# A nanobody against a TIGR01244 family phosphatase

The target, a TIGR01244 family phosphatase from Hyphomicrobiales: MFFFRGSKPSIRKIDDRCSISGQIGVDDVKAIAEAGFKAIVCSRPDNEQSGQPAFADIAREARKHGLAAAHIPVSGFLTQSQAMRFRETMDAVDGPVLVYCLSGARAASLYSTYRK

The starting nanobody: QVQLVESGGGLVQAGDSLRLSCAASGRTSGTFAMAWFRQAPGKEREFVAAIRLGSGSTYYADSVRGRFTISKDNAKNTVNLRMNSLKSEDTAIYYCAASRFYTDDSPYNAELYDYWGQGTQVTVSS

Predicted structure:
């Protein structure tokens, strides 16, 4: 038996390259692809909360829809390594990217290291 | 859509060198890594070498470290494997692979790779 899920994730566009959201579910990935995104970046570590969708499950669904997927988990202050990996990820993708975490805050911080 | 075509395989003698090439075509946006795997008769497919396309960071199986070099040519959209000091145990079908999934894990697991070439045979005789 499945209960109703909450509302769709709220996606906030930052610019032509990046939109930010809170946690997404596997069922959201098709709509994300249909909206024209080319990749999904998860900045949330796995297992932060009970019932959290694993990045692997999001990535598996992304594969079905032709999306690239990256996991750059941030659990504290941003590190230079995380910023460099994010830059590598963004530079490999032509087009708009959805970056998510729990609330979008870590995702926005991560994107700020790319945009200057 | 990413298509991978290997070339450069053949029959050589132990101690010889070979250069394998892998040409990537189609929708290559969002490809984060490319790798070489190999499979000898009766054995499991095994990791040989990988390169992260953005940073250029390289990774090697212990059995080939110091003898094989993976490199990329962005202008030709190719990845190459230069194989020096070949041994009979290097005999295998060599597969090019590409991944559209980026994680912090080392890129040696074949399950991280979404696209595979048809393979090219390398045979090293004594």
């Amino acid at each position: 038996m499945f209960f109703f899920r909450g509302s769709k994730p709220s996606i906030r566009k930052i610019d032509d390259r990046c939109s930010i959201s809170g946690q997404i579910g596997v069922d959201d990935v098709k709509a994300i692809a249909e909206a024209g995104f080319k990749a999904i970046v998860c900045s949330r570590p796995d297992n932060e909360q009970s019932g959290q969708p694993a990045f692997a499950d999001i990535a598996r669904e992304a594969r079905k829809h032709g999306l690239a997927a990256a996991h750059i988990p941030v659990s504290g202050f941003l590190t230079q390594s995380q910023a460099m990996r994010f830059r590598e990820t963004m530079d490999a993708v032509d087009g708009p990217v959805l970056v998510y975490c729990l609330s979008g805050a870590r995702a926005a911080s991560l994107y700020s290291t790319y945009r200057k | 859509q990413v298509q991978l075509v290997e070339s450069g395989g053949g029959l050589v003698q132990a101690g010889d060198s070979l250069r394998l090439s892998c040409a990537a075509s189609g929708r290559t946006s969002g490809t984060f890594a490319m790798a070489w795997f190999r499979q000898a008769p009766g054995k499991e497919r095994e990791f040989v070498a990988a390169i992260r396309l953005g940073s250029g960071s390289t990774y090697y199986a212990d059995s080939v470290r110091g003898r094989f070099t993976i490199s990329k040519d962005n202008a030709k959209n190719t990845v190459n494997l230069r194989m020096n000091s070949l041994k009979s145990e290097d005999t295998a079908i060599y597969y090019c692979a590409a991944s559209r999934f980026y994680t912090d894990d080392s890129p040696y697991n074949a399950e991280l790779y979404d696209y595979w070439g048809q393979g090219t045979q390398v045979t090293v005789s004594s």

The site spans the target's helical residues A59, R63 and R85 to A92, a strand from A68 to H71, and nearby loops. The binder's CDR3 pairs its backbone with that strand, while CDR1 lies against the target's A92 to D94 and CDR2 meets E88.

All structures and outcomes here are computed, and none has been tested by experiment. Numbering runs sequentially along each chain, not by an antibody scheme. Edits are in the binder, and each variant is compared with the template, the best design so far.

## S to G at position 99

S99, in CDR3, makes no lasting contact with the target. Computed binding goes down, and the edit is dropped. Glycine makes no contact either, although the binder's E111 gains a backbone hydrogen bond to the target's R63. Glycine may loosen the loop.

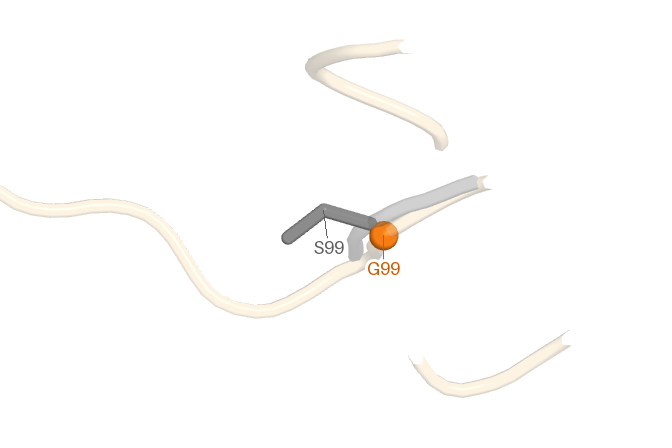
S to G at position 99, with old side chains gray, new ones orange and target residues blue, though none is near enough to draw here. These views use one predicted model apiece and draw its polar contacts as dashes; only those that persist from model to model count as bonds in the text.

## G to D at position 54

G54, in CDR2, only grazes the target's E88. Aspartate is predicted to destabilize the complex greatly, and glycine stays. No reliable pose emerges, plausibly because one carboxylate repels the other.

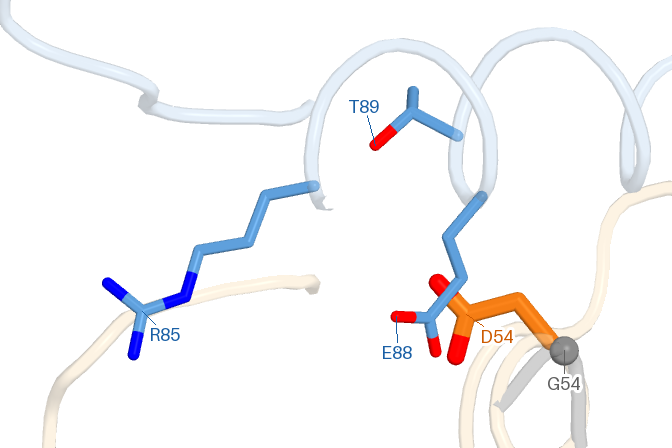
G to D at position 54, overlaid on the template's pose, with the target's R85, E88 and T89.

## G to W at position 54 and Y to G at position 102

G54 lies at the edge of the target's E88. Y102 pairs its backbone with the target's A69 and H71, rests against A70, R85 and E88, and hydrogen-bonds to E88. Computed binding falls steeply, and neither edit is kept. The pose is uncertain. Losing the tyrosine ring is a likely cost, but tryptophan's bulk could also contribute.

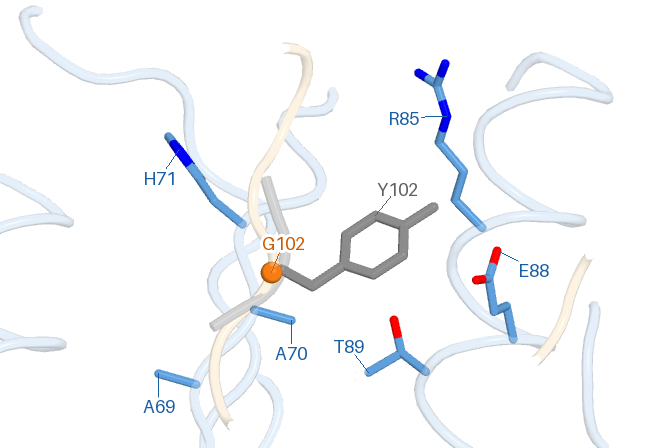
Y to G at position 102, overlaid on the template's pose, with the target's A69 to H71, R85, E88 and T89.

## S to I at position 29

S29, in CDR1, sits against the target's D94 and hydrogen-bonds to its backbone. Computed binding goes down sharply, so the template stands. The variant finds no dependable pose. Isoleucine lacks the hydroxyl and probably fits poorly in this polar spot.

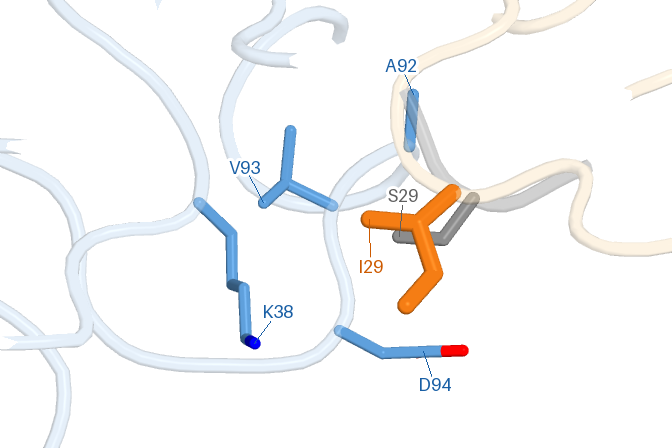
S to I at position 29, overlaid on the template's pose, with the target's K38 and A92 to D94.

## S to Y at position 29 and F to Y at position 101

S29 holds the target's D94, while F101 lies on A59, R63 and A69. The pair is predicted to destabilize the complex severely and is discarded. With no trustworthy pose, the cause is unclear, though the previous variant suggests that replacing S29 could suffice.

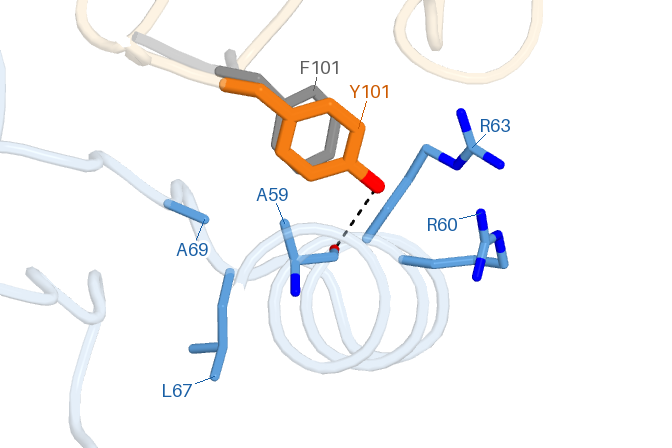
F to Y at position 101, with the target's A59, R60, R63, L67 and A69.

## G to V at position 54 and S to R at position 57

G54 brushes the target's E88, and S57 has no steady partner. Computed binding goes up, and both edits enter the template. V54 packs against the target's E88, D91 and A92, while R57 makes no stable contact and the binder's S55 loses its backbone hydrogen bond to E88. Valine plausibly fills spare room, but arginine's charge may also help near these acidic residues.

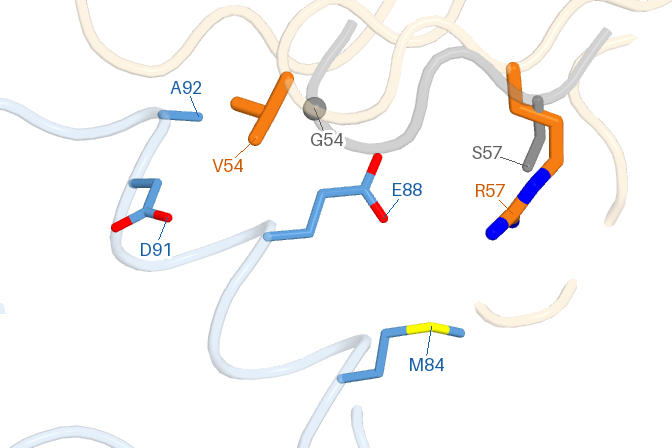
G to V at position 54 and S to R at position 57, with the target's M84, E88, D91 and A92.

## Y to K at position 113

Y113, in CDR3, has no persistent target contact. Lysine is predicted to stabilize the complex and is carried forward. It only skims the target's R63, but the binder's R52 now packs against E88, and Y102 against T89. The benefit may be indirect, through a resettling of the loops.

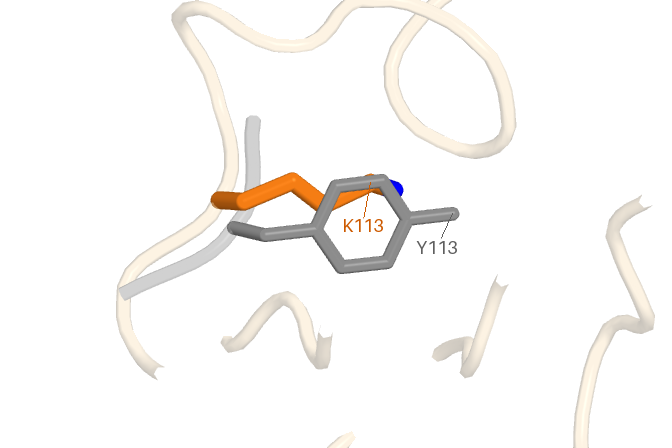
Y to K at position 113, with no target residue near enough to draw.

## R to E at position 27 and S to N at position 55

R27 sits near a like charge, the target's K38. In this template, S55 hydrogen-bonds to the target's E88 through both backbone and side chain. Computed binding drops a long way, and both edits are set aside. E27 finds no partner, N55 lacks the backbone bond, and Y102 leaves the target's T89, although R52 gains a salt bridge to E88. Relieving the repulsion does not carry the pair, and either edit could be responsible.

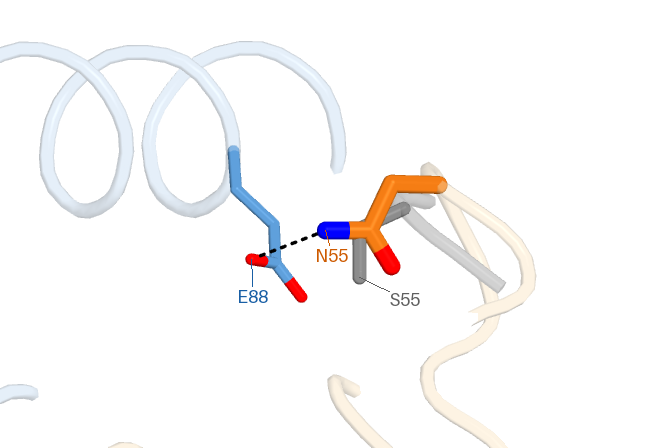
S to N at position 55, with the target's E88.

## F to Y at position 32

F32, in CDR1, covers the target's A68, T89, A92 and V93. Computed binding is essentially unchanged, and the template keeps phenylalanine. Tyrosine retains those contacts and adds A70, suggesting that the ring does the work and the hydroxyl is merely tolerated.

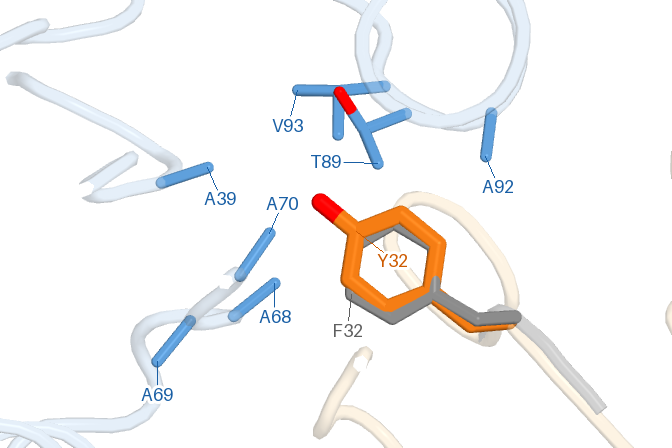
F to Y at position 32, with the target's A39, A68 to A70, T89, A92 and V93.

## F to I at position 101

F101 now rests on the target's F55 and A59. With isoleucine, computed binding rises, giving a new template. I101 packs against the target's R63 instead, and the binder's K113 gains a backbone hydrogen bond to that arginine. A firmer hold on R63 may explain the gain.

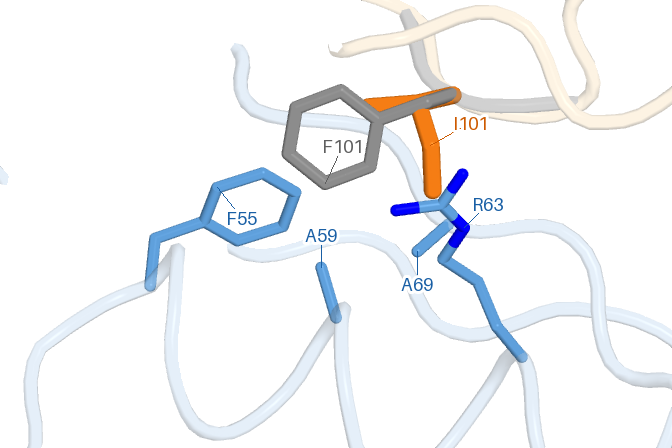
F to I at position 101, with the target's F55, A59, R63 and A69.

## I to W at position 101

I101 leans on the target's R63. Tryptophan leaves computed binding about level, so isoleucine remains. The indole lies on the target's F55, A56 and A59. The position apparently accepts different kinds of hydrophobic packing, and smaller size alone cannot explain isoleucine's advantage over phenylalanine.

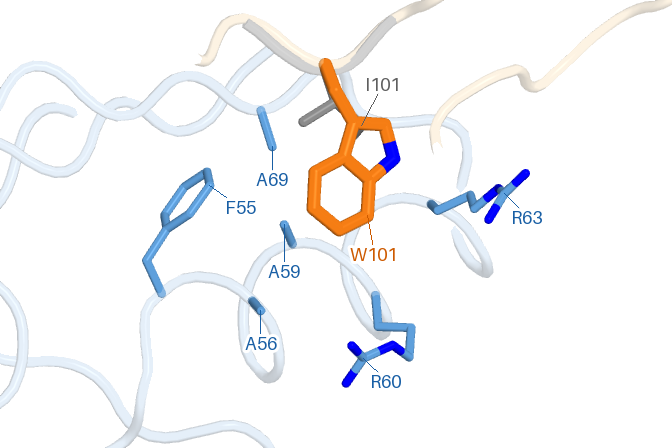
I to W at position 101, with the target's F55, A56, A59, R60, R63 and A69.

## F to L at position 32

F32 spans the target's A68, T89, A92 and V93. Leucine is predicted to destabilize the complex markedly and is not adopted. It reaches only T89, while the binder also loses the S55 backbone bond to E88 and the packing of Y102 on T89. This patch seems to need a broad, flat ring.

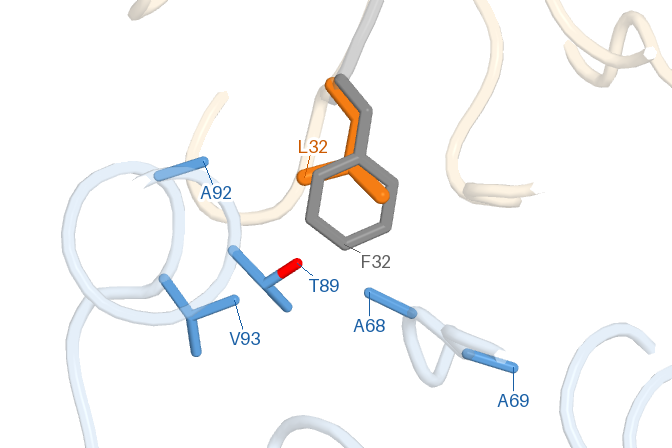
F to L at position 32, with the target's A68, A69, T89, A92 and V93.

## D to Q at position 114

D114 forms a salt bridge with the target's R63. Computed binding holds roughly steady, and the template is unchanged. Q114 packs against R63, the binder's I101 shifts from R63 to the target's F55, and K113 loses its backbone bond. The salt bridge appears replaceable, perhaps because water competes for it.

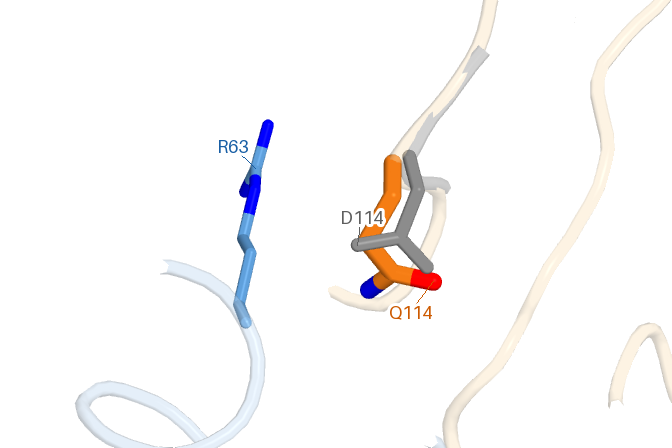
D to Q at position 114, with the target's R63.

## S to V at position 29 and V to W at position 54

S29 bonds to the backbone of the target's D94, and V54 sits against E88, D91 and A92. Computed binding goes far down, and the pair is left behind. V29 touches V93 and D94 without the hydrogen bond, while W54 keeps D91 and A92 but loses E88. Either loss could matter, and the first echoes the earlier replacements of S29.

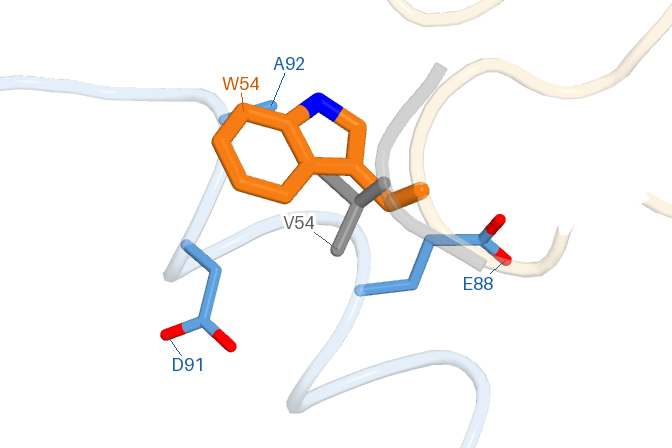
V to W at position 54, with the target's E88, D91 and A92.

## I to E at position 101 and P to V at position 107

I101 contacts the target's R63, while P107 has no regular partner. Together the edits are predicted to destabilize the complex, and neither is retained. E101 forms a salt bridge with R63 and V107 stays out of contact, but the binder loses the backbone bonds from S55 and K113 and the packing of Y102 on T89. Lost hydrophobic contact or a looser CDR3 may outweigh the new charge pair.

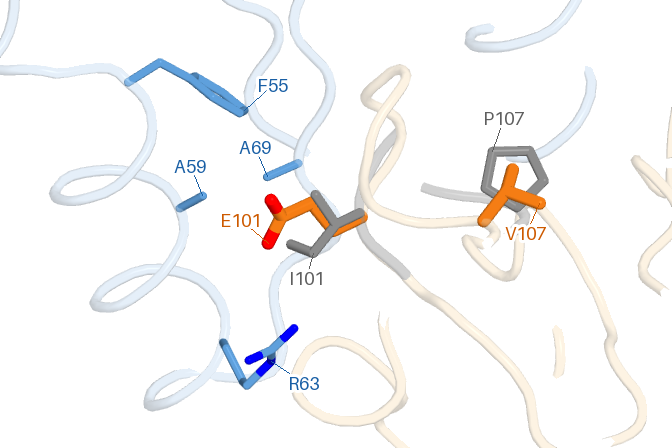
I to E at position 101 and P to V at position 107, with the target's F55, A59, R63 and A69.

## G to L at position 30

G30 shares a backbone hydrogen bond with the target's A92. Computed binding declines, so glycine is kept. L30 packs against the target's A68 and V93, but the A92 bond disappears and S29 lets go of D94. The binder's R100 also moves its hydrogen bonding from the backbone of G66 to that of R63 and L67. The added side chain probably pushes CDR1 out of place.

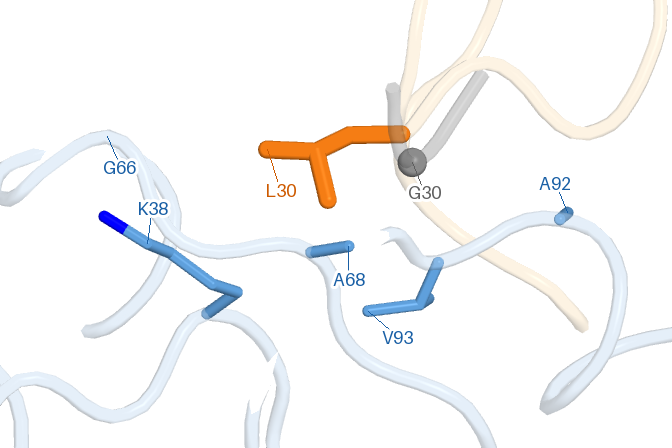
G to L at position 30, with the target's K38, G66, A68, A92 and V93.

## The final design and what the target wants

The best design overall: QVQLVESGGGLVQAGDSLRLSCAASGRTSGTFAMAWFRQAPGKEREFVAAIRLVSGRTYYADSVRGRFTISKDNAKNTVNLRMNSLKSEDTAIYYCAASRIYTDDSPYNAELKDYWGQGTQVTVSS

It carries G to V at position 54, S to R at position 57, F to I at position 101 and Y to K at position 113. Its modelled interface is confident, and computed binding is far above that of the start.

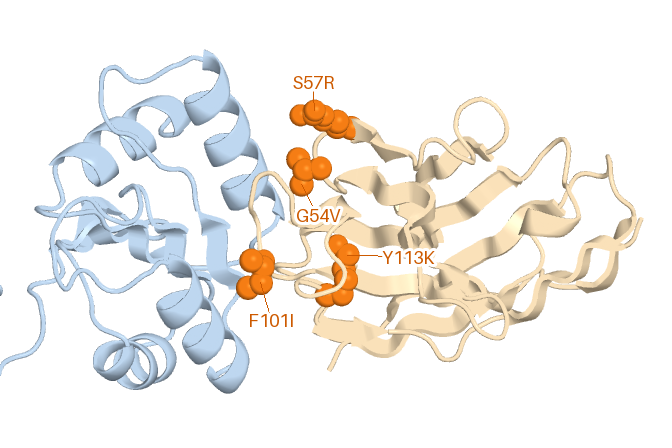
The final complex, with the target pale blue, the binder pale orange and side chains that differ from the start as orange spheres.

The predictions favor a CDR3 whose R100 and Y102 pair with the target's A69 and H71 backbone, with the tyrosine ring against R85, E88 and T89 and with D104 bridging to R85. Position 101 suits isoleucine or tryptophan. Lysine is preferred to tyrosine at 113, and 114 accepts aspartate or glutamine.

In CDR1, they favor serine at 29 and glycine at 30, which preserve hydrogen bonds to the target's backbone, and an aromatic ring at 32 over the A68, T89, A92 and V93 patch. In CDR2, they favor a compact valine at 54, tested together with arginine at 57, and S55 bonded to the target's E88.

They argue against aspartate at 54, glycine at 99, leucine at 32, and bulky hydrophobic side chains at 29 or 30, where new packing does not appear to repay a lost hydrogen bond.